# Mutating a minibinder against a Cryobacterium cyclase

The target is a cyclase from Cryobacterium.

Target sequence: MFTLHIEHTVTDYDAWKRMFDADPLDRKGSGVSGYRVMRPTGDTAAVMVELDFGSREAGERMSVALAELWKGPAAEMTINPRATLTETVESGTP

Starting binder sequence: SEAARRAVEEARAFLREYIEKTREAREHPGDPEAEERARLARRFFERMYEFQKEEDGVPPEIERAYRALQ

Co-folded model of the target and the binder:
């Protein structure tokens, strides 16, 4: 499983969440099999998103498309956006 | 309302990017990177339109822009 880990600060969480819910990247059509929207427990302006993929290539394509979103129409909503593509090497329950 | 005005401004930002990237692709015919950026910007706008239409409706200028893509 591959996961794109996304971090940024938002200028207005409700506005950002509205854009996220509009799904301009087409998560399902892009091969996202699951996602998480998270906020650090002590920092209400920071947002973390994880997108899961079945292939490295789908994750890489999403990274490119996401960079275009951040440079263009989402430029004023997000501060210091970054994405890291990861591969799950182990998961489990204690 | 303020939330509705912000939502319309967001959709306009997506429309502006679509227009700009389409213009850039026309200025560089056959450039695959410019074509891909225009394709992405079009898709971003279409999906924002579809969401905004169902939420609060869209101003006539945005409706016309969407119809022109069809």
């Amino acid at each position: 499983m591959f996961t794109l880990h996304i971090e940024h600060t938002v200028t207005d969480y409700d506005a950002w969440k509205r854009m996220f819910d509009a799904d301009p990247l087409d998560r399902k059509g892009s091969g996202v099999s699951g996602y998480r929207v998270m906020r650090p427990t002590g920092d209400t302006a920071a947002v973390m998103v994880e997108l899961d993929f079945g292939s490295r290539e789908a994750g890489e394509r999403m990274s490119v498309a996401l960079a275009e979103l951040w440079k263009g129409p989402a430029a004023e909503m997000t501060i210091n956006p970054r994405a890291t593509l990861t591969e799950t090497v182990e998961s489990g329950t204690p | 309302s303020e939330a509705a005005r912000r939502a319309v401004e967001e959709a306009r930002a997506f429309l502006r990017e679509y227009i700009e990237k389409t213009r850039e692709a026309r200025e560089h015919p056959g450039d695959p990177e410019a074509e891909e950026r225009a394709r992405l910007a079009r898709r971003f706008f279409e999906r924002m339109y579809e969401f905004q239409k169902e939420e609060d409706g869209v101003p006539p200028e945005i409706e016309r822009a969407y119809r022109a893509l069809q």

Every verdict on binding here comes from assessing predicted interfaces, so neither structures nor outcomes are measured.

## Aspartate 56 to tyrosine

Tyrosine at binder position 56 leaves predicted binding about level with the starting design, which remains the template, the best design so far. On helix 2, Asp56 forms a salt bridge with target Arg18, whereas tyrosine packs against that arginine. One kind of contact may compensate for the other.

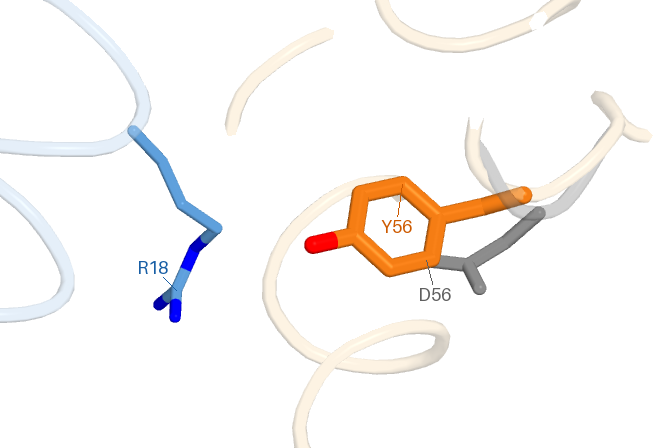
Aspartate 56 to tyrosine beside target Arg18, with the old side chain gray, the new one orange and target residues blue. In every panel, a dashed line is a polar contact in that particular model; a bond that most other predictions lack is treated as absent in the text.

## Phenylalanine 14 to isoleucine

This helix 1 mutation is computed to be strongly unfavorable. Binder Phe14 lies against a nonpolar patch formed by target Met19, Pro24, Leu69 and Pro73, and with isoleucine the binder cannot be placed reliably. A shorter, branched side chain probably cannot span the surface that the flat ring covers.

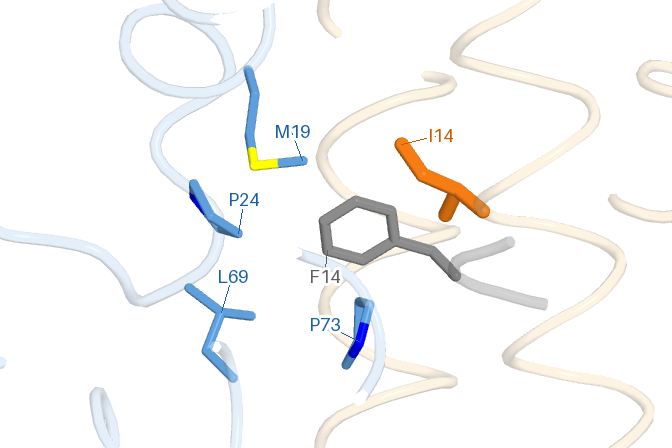
Phenylalanine 14 to isoleucine among target Met19, Pro24, Leu69 and Pro73.

## Alanine 7 to aspartate, leucine 40 to tryptophan, phenylalanine 44 to isoleucine

By the model, this variant is far less likely to bind than the template. Before mutation, binder Ala7 touches target Arg18, Leu40 meets target Ala65 and Glu68, and Phe44 covers target Pro24, Leu25, Glu68 and Leu69. Afterward, no dependable arrangement emerges. Reshaping adjacent turns of helix 2 may spoil the fit, but no single mutation can be blamed.

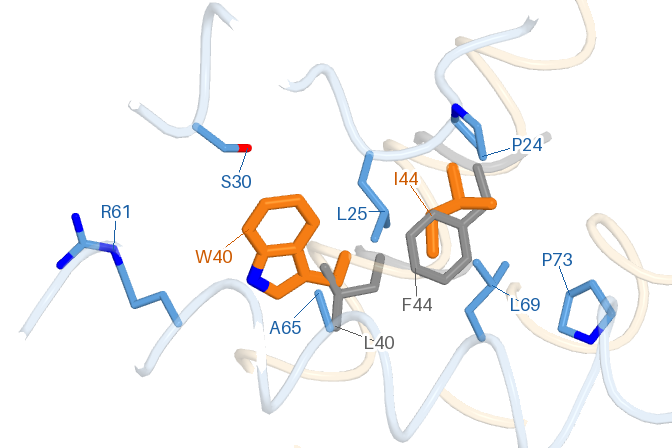
Phenylalanine 44 to isoleucine and leucine 40 to tryptophan, with target residues including Pro24, Leu25, Ala65 and Leu69.

## Phenylalanine 14 to tyrosine

Adding a hydroxyl to this binder ring is computed to be highly unfavorable. The position of the binder becomes uncertain, so new contacts cannot be read. The target patch around Met19 and Leu69 may offer the polar group neither room nor a hydrogen-bond partner.

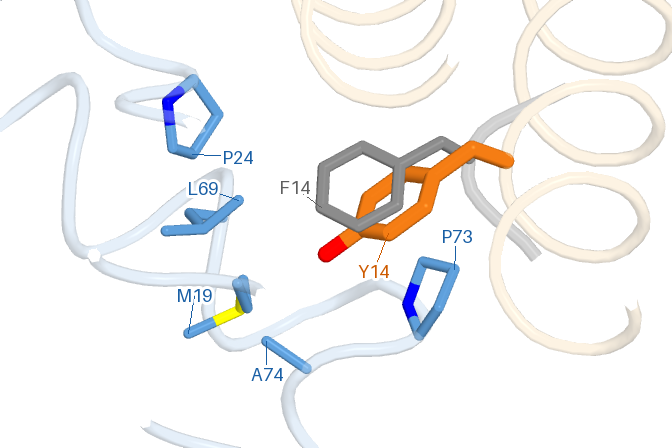
Phenylalanine 14 to tyrosine, with target Met19, Pro24, Leu69, Pro73 and Ala74.

## Phenylalanine 44 to methionine

With methionine at position 44, the design is much more likely to bind, by the model, and becomes the template. Met44 keeps the ring's contacts with target Pro24, Leu25 and Leu69 but gives up Glu68. A slimmer, flexible nonpolar chain plausibly settles better between the target's loop and helix.

Contacts on binder helix 1 change too: Ala13 now reaches target Pro73, while Glu17 leaves target Gly72 and lies near the similarly charged Glu68.

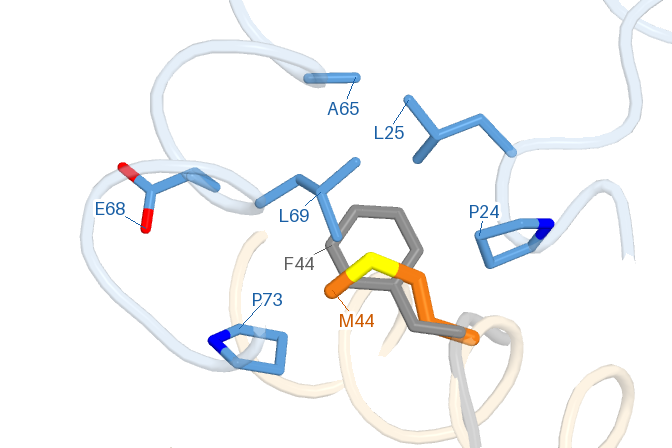
Phenylalanine 44 to methionine, with target residues including Pro24, Leu25, Glu68 and Leu69.

## Phenylalanine 14 to tyrosine, methionine 44 to alanine, methionine 48 to phenylalanine

Against the new template, this combination is computed to be very unfavorable. No trustworthy complex is predicted. Tyr14 was already costly alone, alanine probably leaves a gap at target Leu25 and Leu69, and a rigid ring replaces binder Met48 where it rested on target Ala22 and Pro24. Their separate shares are unknown.

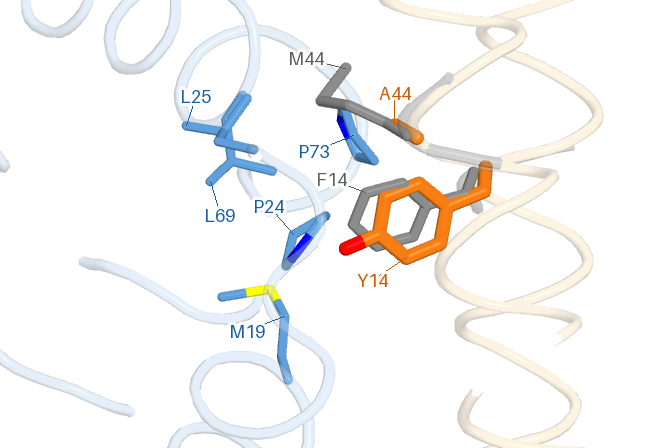
Phenylalanine 14 to tyrosine and methionine 44 to alanine, laid onto the earlier pose beside target Met19, Pro24, Leu25, Leu69 and Pro73.

## Alanine 7 to aspartate, alanine 13 to valine, arginine 43 to aspartate

The model rates this variant much less likely to bind. Yet binder Asp7 gains a salt bridge to target Arg18, Val13 keeps the contact with target Pro73, and position 43 still only grazes target Pro24. Binder Glu10 does lose target Met77, and added negative charge near target Asp23 and Asp26 may hurt, but the contacts do not clearly explain so large a drop.

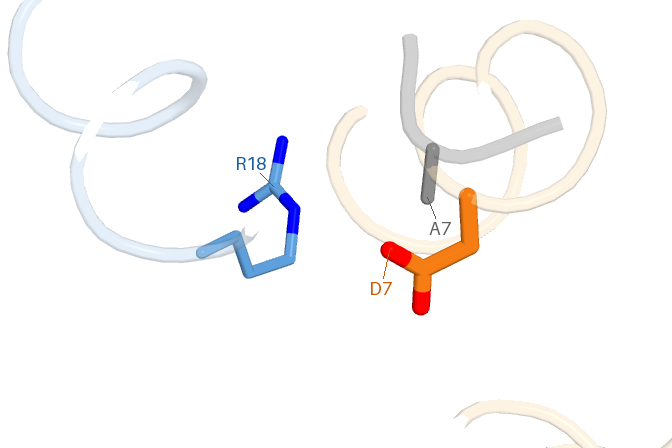
Alanine 7 to aspartate beside target Arg18.

## Glutamate 17 to asparagine

Asparagine at this helix 1 position is computed to be roughly neutral, and the template stays. Both side chains touch target Pro73, and asparagine removes the negative charge near target Glu68. That repulsion apparently costs little.

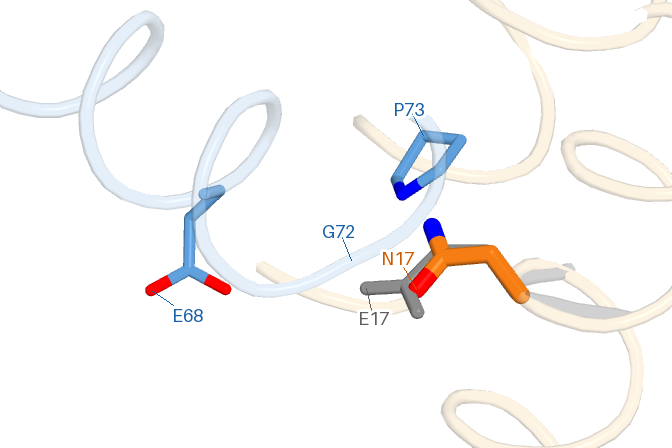
Glutamate 17 to asparagine, with target Glu68, Gly72 and Pro73.

## Glutamate 10 to leucine, alanine 13 to lysine, glutamate 17 to asparagine

Together these helix 1 mutations are computed to be favorable, and all three join Met44 in the template. Where binder Glu10 touched target Met77, Leu10 reaches both Met77 and Met19, a nonpolar pair suited to leucine. Lys13 keeps target Pro73 and adds a salt bridge to target Glu76, while Asn17 again removes the charge near Glu68. Since Asn17 alone was neutral, the gain probably involves position 10, position 13 or both.

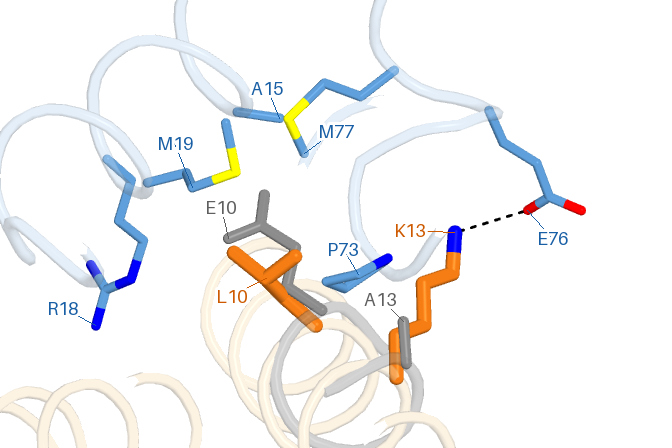
Glutamate 10 to leucine and alanine 13 to lysine, with target residues including Met19, Pro73, Glu76 and Met77.

## Proline 32 to arginine

Predicted binding hardly moves with arginine at position 32, and the mutation is not kept. Neither residue makes a consistent target contact from this part of binder helix 2, which likely explains the indifference.

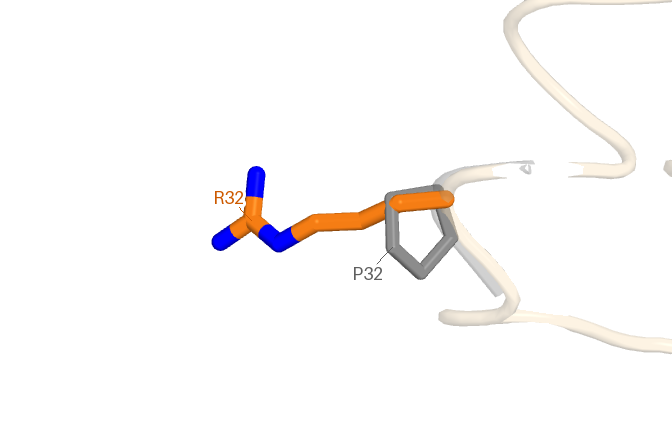
Proline 32 to arginine, with no target residue near enough to draw.

## Phenylalanine 51 to methionine

Methionine here makes the design less likely to bind, by the model. On helix 2, binder Phe51 spreads across target Arg18, Asp21 and Ala22, whereas Met51 retains only Ala22. A new salt bridge from binder Glu55 to target Arg18 seems insufficient to replace the ring's broad packing.

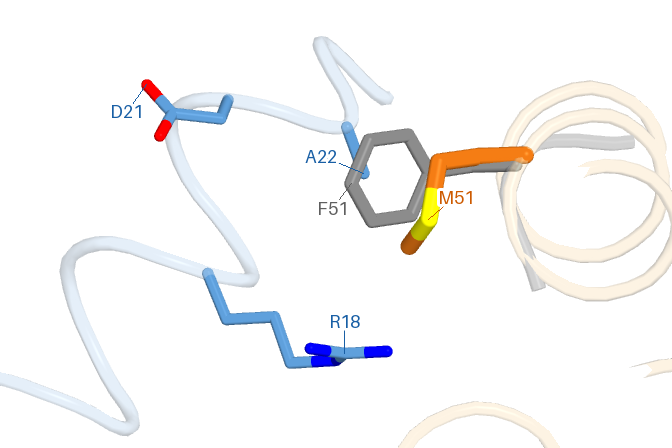
Phenylalanine 51 to methionine against target Arg18, Asp21 and Ala22.

## Arginine 6 to histidine, lysine 13 to isoleucine, phenylalanine 14 to tyrosine

This set is computed to be sharply unfavorable. Binder position 6 stays at the fringe, near target Asp12. Ile13 still touches target Pro73 but cannot pair with Glu76, and Tyr14 loses target Met19 while keeping the rest of its patch. Its earlier result makes tyrosine the leading suspect, although the lost salt bridge may contribute.

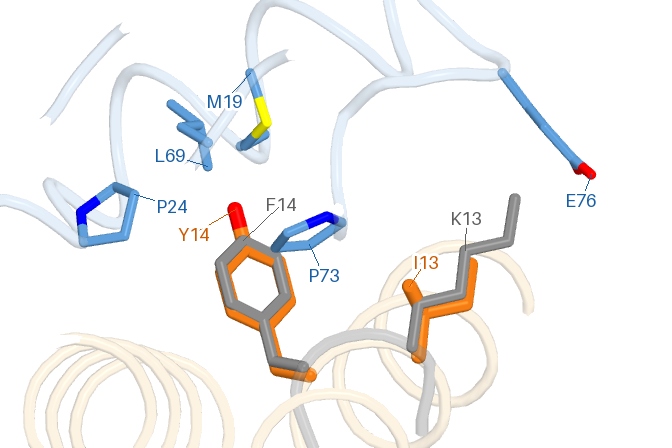
Phenylalanine 14 to tyrosine and lysine 13 to isoleucine, with target Met19, Pro24, Leu69, Pro73 and Glu76.

## Arginine 43 to tryptophan, glutamine 52 to glutamate, glutamate 55 to tryptophan

Binding is far less likely with these helix 2 mutations, according to the model. In the template, Gln52 hydrogen-bonds to target Arg18, while Arg43 and Glu55 merely brush target Pro24 and Arg18, respectively. The variant has no reliable placement. Two bulky rings may crowd the interface edge, but the cause is unresolved.

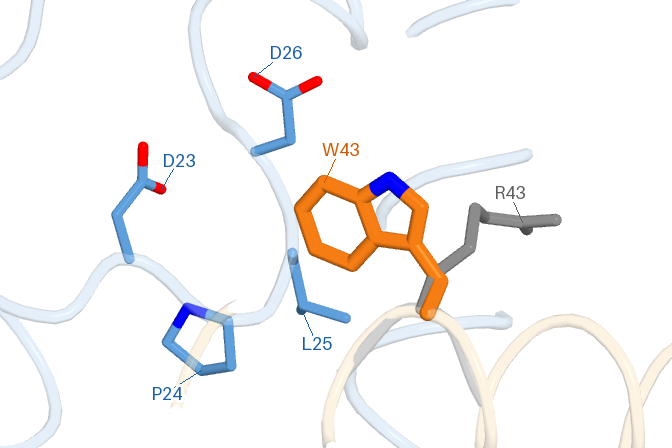
Arginine 43 to tryptophan, laid onto the earlier pose beside target Asp23, Pro24, Leu25 and Asp26.

## Arginine 47 to histidine, phenylalanine 51 to arginine, glutamine 52 to aspartate

The computed effect of this trio is strongly unfavorable. In the template, Arg47 grips a target loop, forming salt bridges with Asp23 and Asp26 and a hydrogen bond to the Asp23 backbone. In the variant the binder shifts: His47 and Arg51 meet target Glu68, Asp52 has no stable partner, and helix 1 loses packing against target Arg18, Pro73 and Met77. Removing several anchors at once probably drives the displacement.

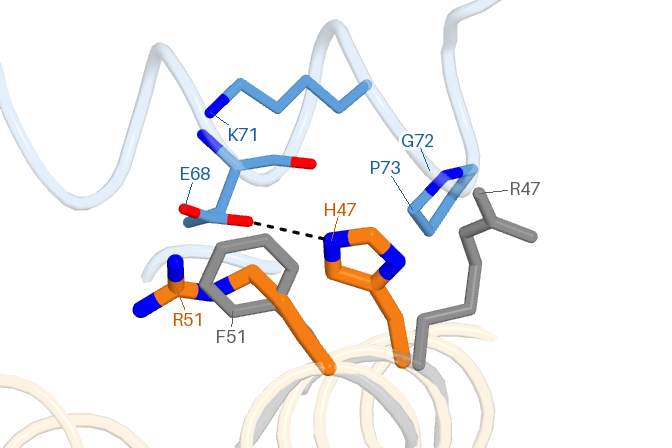
Arginine 47 to histidine and phenylalanine 51 to arginine, with the old binder laid onto the new pose near target Glu68, Lys71, Gly72 and Pro73.

## Leucine 10 to arginine

Arginine at position 10 is computed to be unfavorable. It preserves leucine's contacts with target Met19 and Met77 and adds Ala15, but brings positive charge close to target Arg18. That residue loses its hydrogen bond to binder Gln52 and pairs with binder Glu55. An uncharged side chain appears to suit this site better.

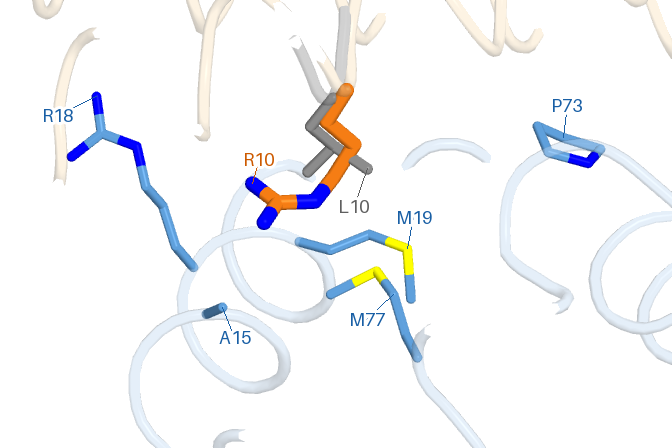
Leucine 10 to arginine, with target Ala15, Arg18, Met19, Pro73 and Met77.

## Alanine 7 to lysine, lysine 13 to leucine, phenylalanine 51 to leucine

These mutations leave the design much less likely to bind, by the model. With no convincing complex predicted, the reasons must be inferred from the template. Binder Lys7 would bring positive charge beside target Arg18, Leu13 cannot form a salt bridge with target Glu76, and Leu51 offers less surface than the ring did.

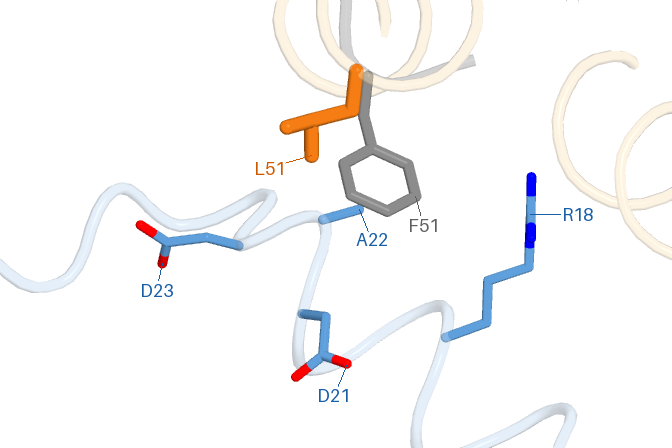
Phenylalanine 51 to leucine, laid onto the earlier pose beside target Arg18, Asp21, Ala22 and Asp23.

## Glutamate 36 to alanine

Trimming this helix 2 side chain makes no appreciable computed difference, so the template is unchanged. Binder position 36 lacks a lasting target contact with either residue.

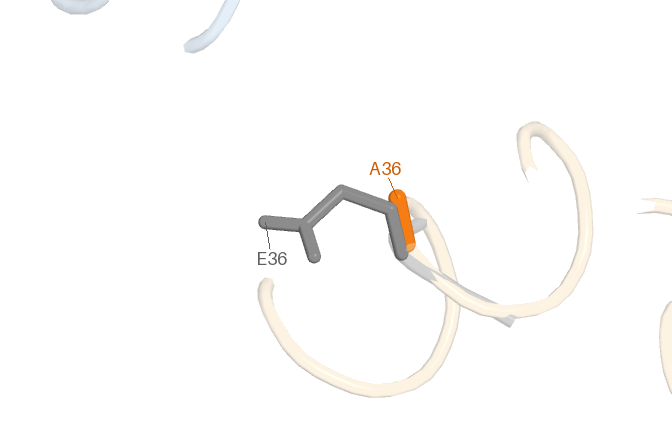
Glutamate 36 to alanine, with no target residue within drawing range.

## Leucine 10 to methionine, leucine 40 to methionine, phenylalanine 51 to tyrosine

By the model, this variant is about as likely to bind as the template, and it is not adopted. It docks differently, however. Binder position 10 moves from target Met19 and Met77 to Glu68 and Leu69, and position 40 from target Ala65 and Glu68 to Arg18, Met19 and Ala22. Tyr51 hydrogen-bonds to target Glu68, so the tie says little about tyrosine at the original site.

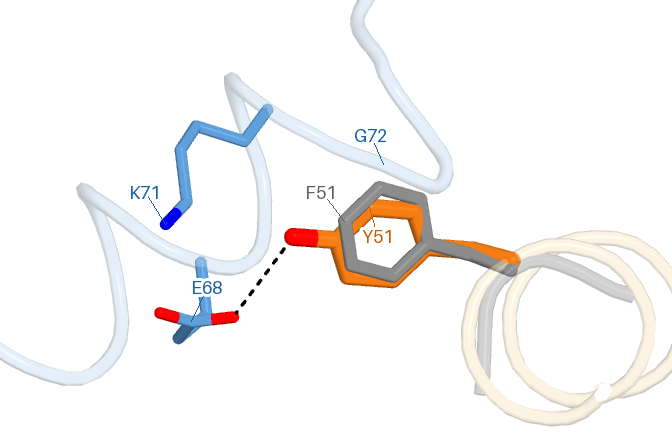
Phenylalanine 51 to tyrosine, with the old binder laid onto the new pose near target Glu68, Lys71 and Gly72.

## Arginine 6 to glutamine, arginine 47 to lysine, glutamate 55 to aspartate

These mutations are computed to be very unfavorable. Binder Lys47 keeps the salt bridge to target Asp23 but loses both the one to Asp26 and the backbone hydrogen bond. Binder Asp55 takes over from Asp56 in pairing with target Arg18, and Gln6 gains a hydrogen bond to target Asp12. Lysine probably cannot engage as many partners as arginine's broad guanidinium group, although its effect is not isolated.

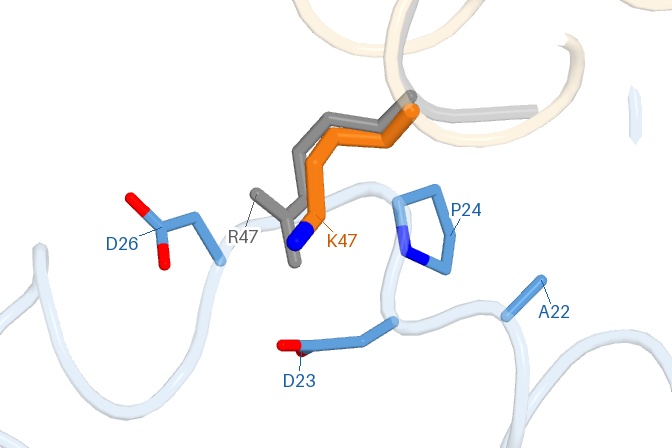
Arginine 47 to lysine, with target Ala22, Asp23, Pro24 and Asp26.

## The resulting design

The best design carries glutamate 10 to leucine, alanine 13 to lysine, glutamate 17 to asparagine and phenylalanine 44 to methionine. Its complex is confidently predicted, and by the model it is far more likely to bind than the starting design.

Final binder sequence: SEAARRAVELARKFLRNYIEKTREAREHPGDPEAEERARLARRMFERMYEFQKEEDGVPPEIERAYRALQ

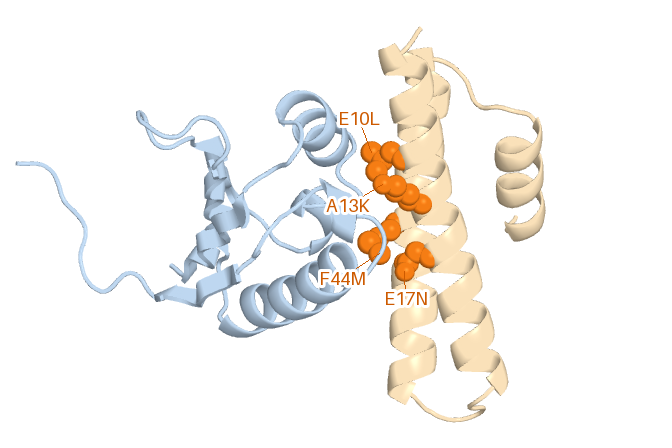
The whole final complex, with the target pale blue, the binder pale orange and the mutated side chains as orange spheres.

## What this target wants

The predictions favor a closely fitted nonpolar center: binder Phe14 on target Met19, Pro24, Leu69 and Pro73, with flexible Met44 beside it and Leu10 against target Met19 and Met77. They also prefer phenylalanine to methionine at binder position 51. Binder Leu40 and Met48 add packing, though neither was tested alone.

Around that center, the favored design pairs binder Arg47 with target Asp23 and Asp26, binder Lys13 with target Glu76, and binder Gln52 and Asp56 with target Arg18. Support for the first three comes only from combined mutations, while position 56 also accepts tyrosine.

The predictions argue against isoleucine or tyrosine at binder position 14 and arginine at position 10, and more tentatively against replacing Arg47 or adding bulky rings at positions 43 and 55.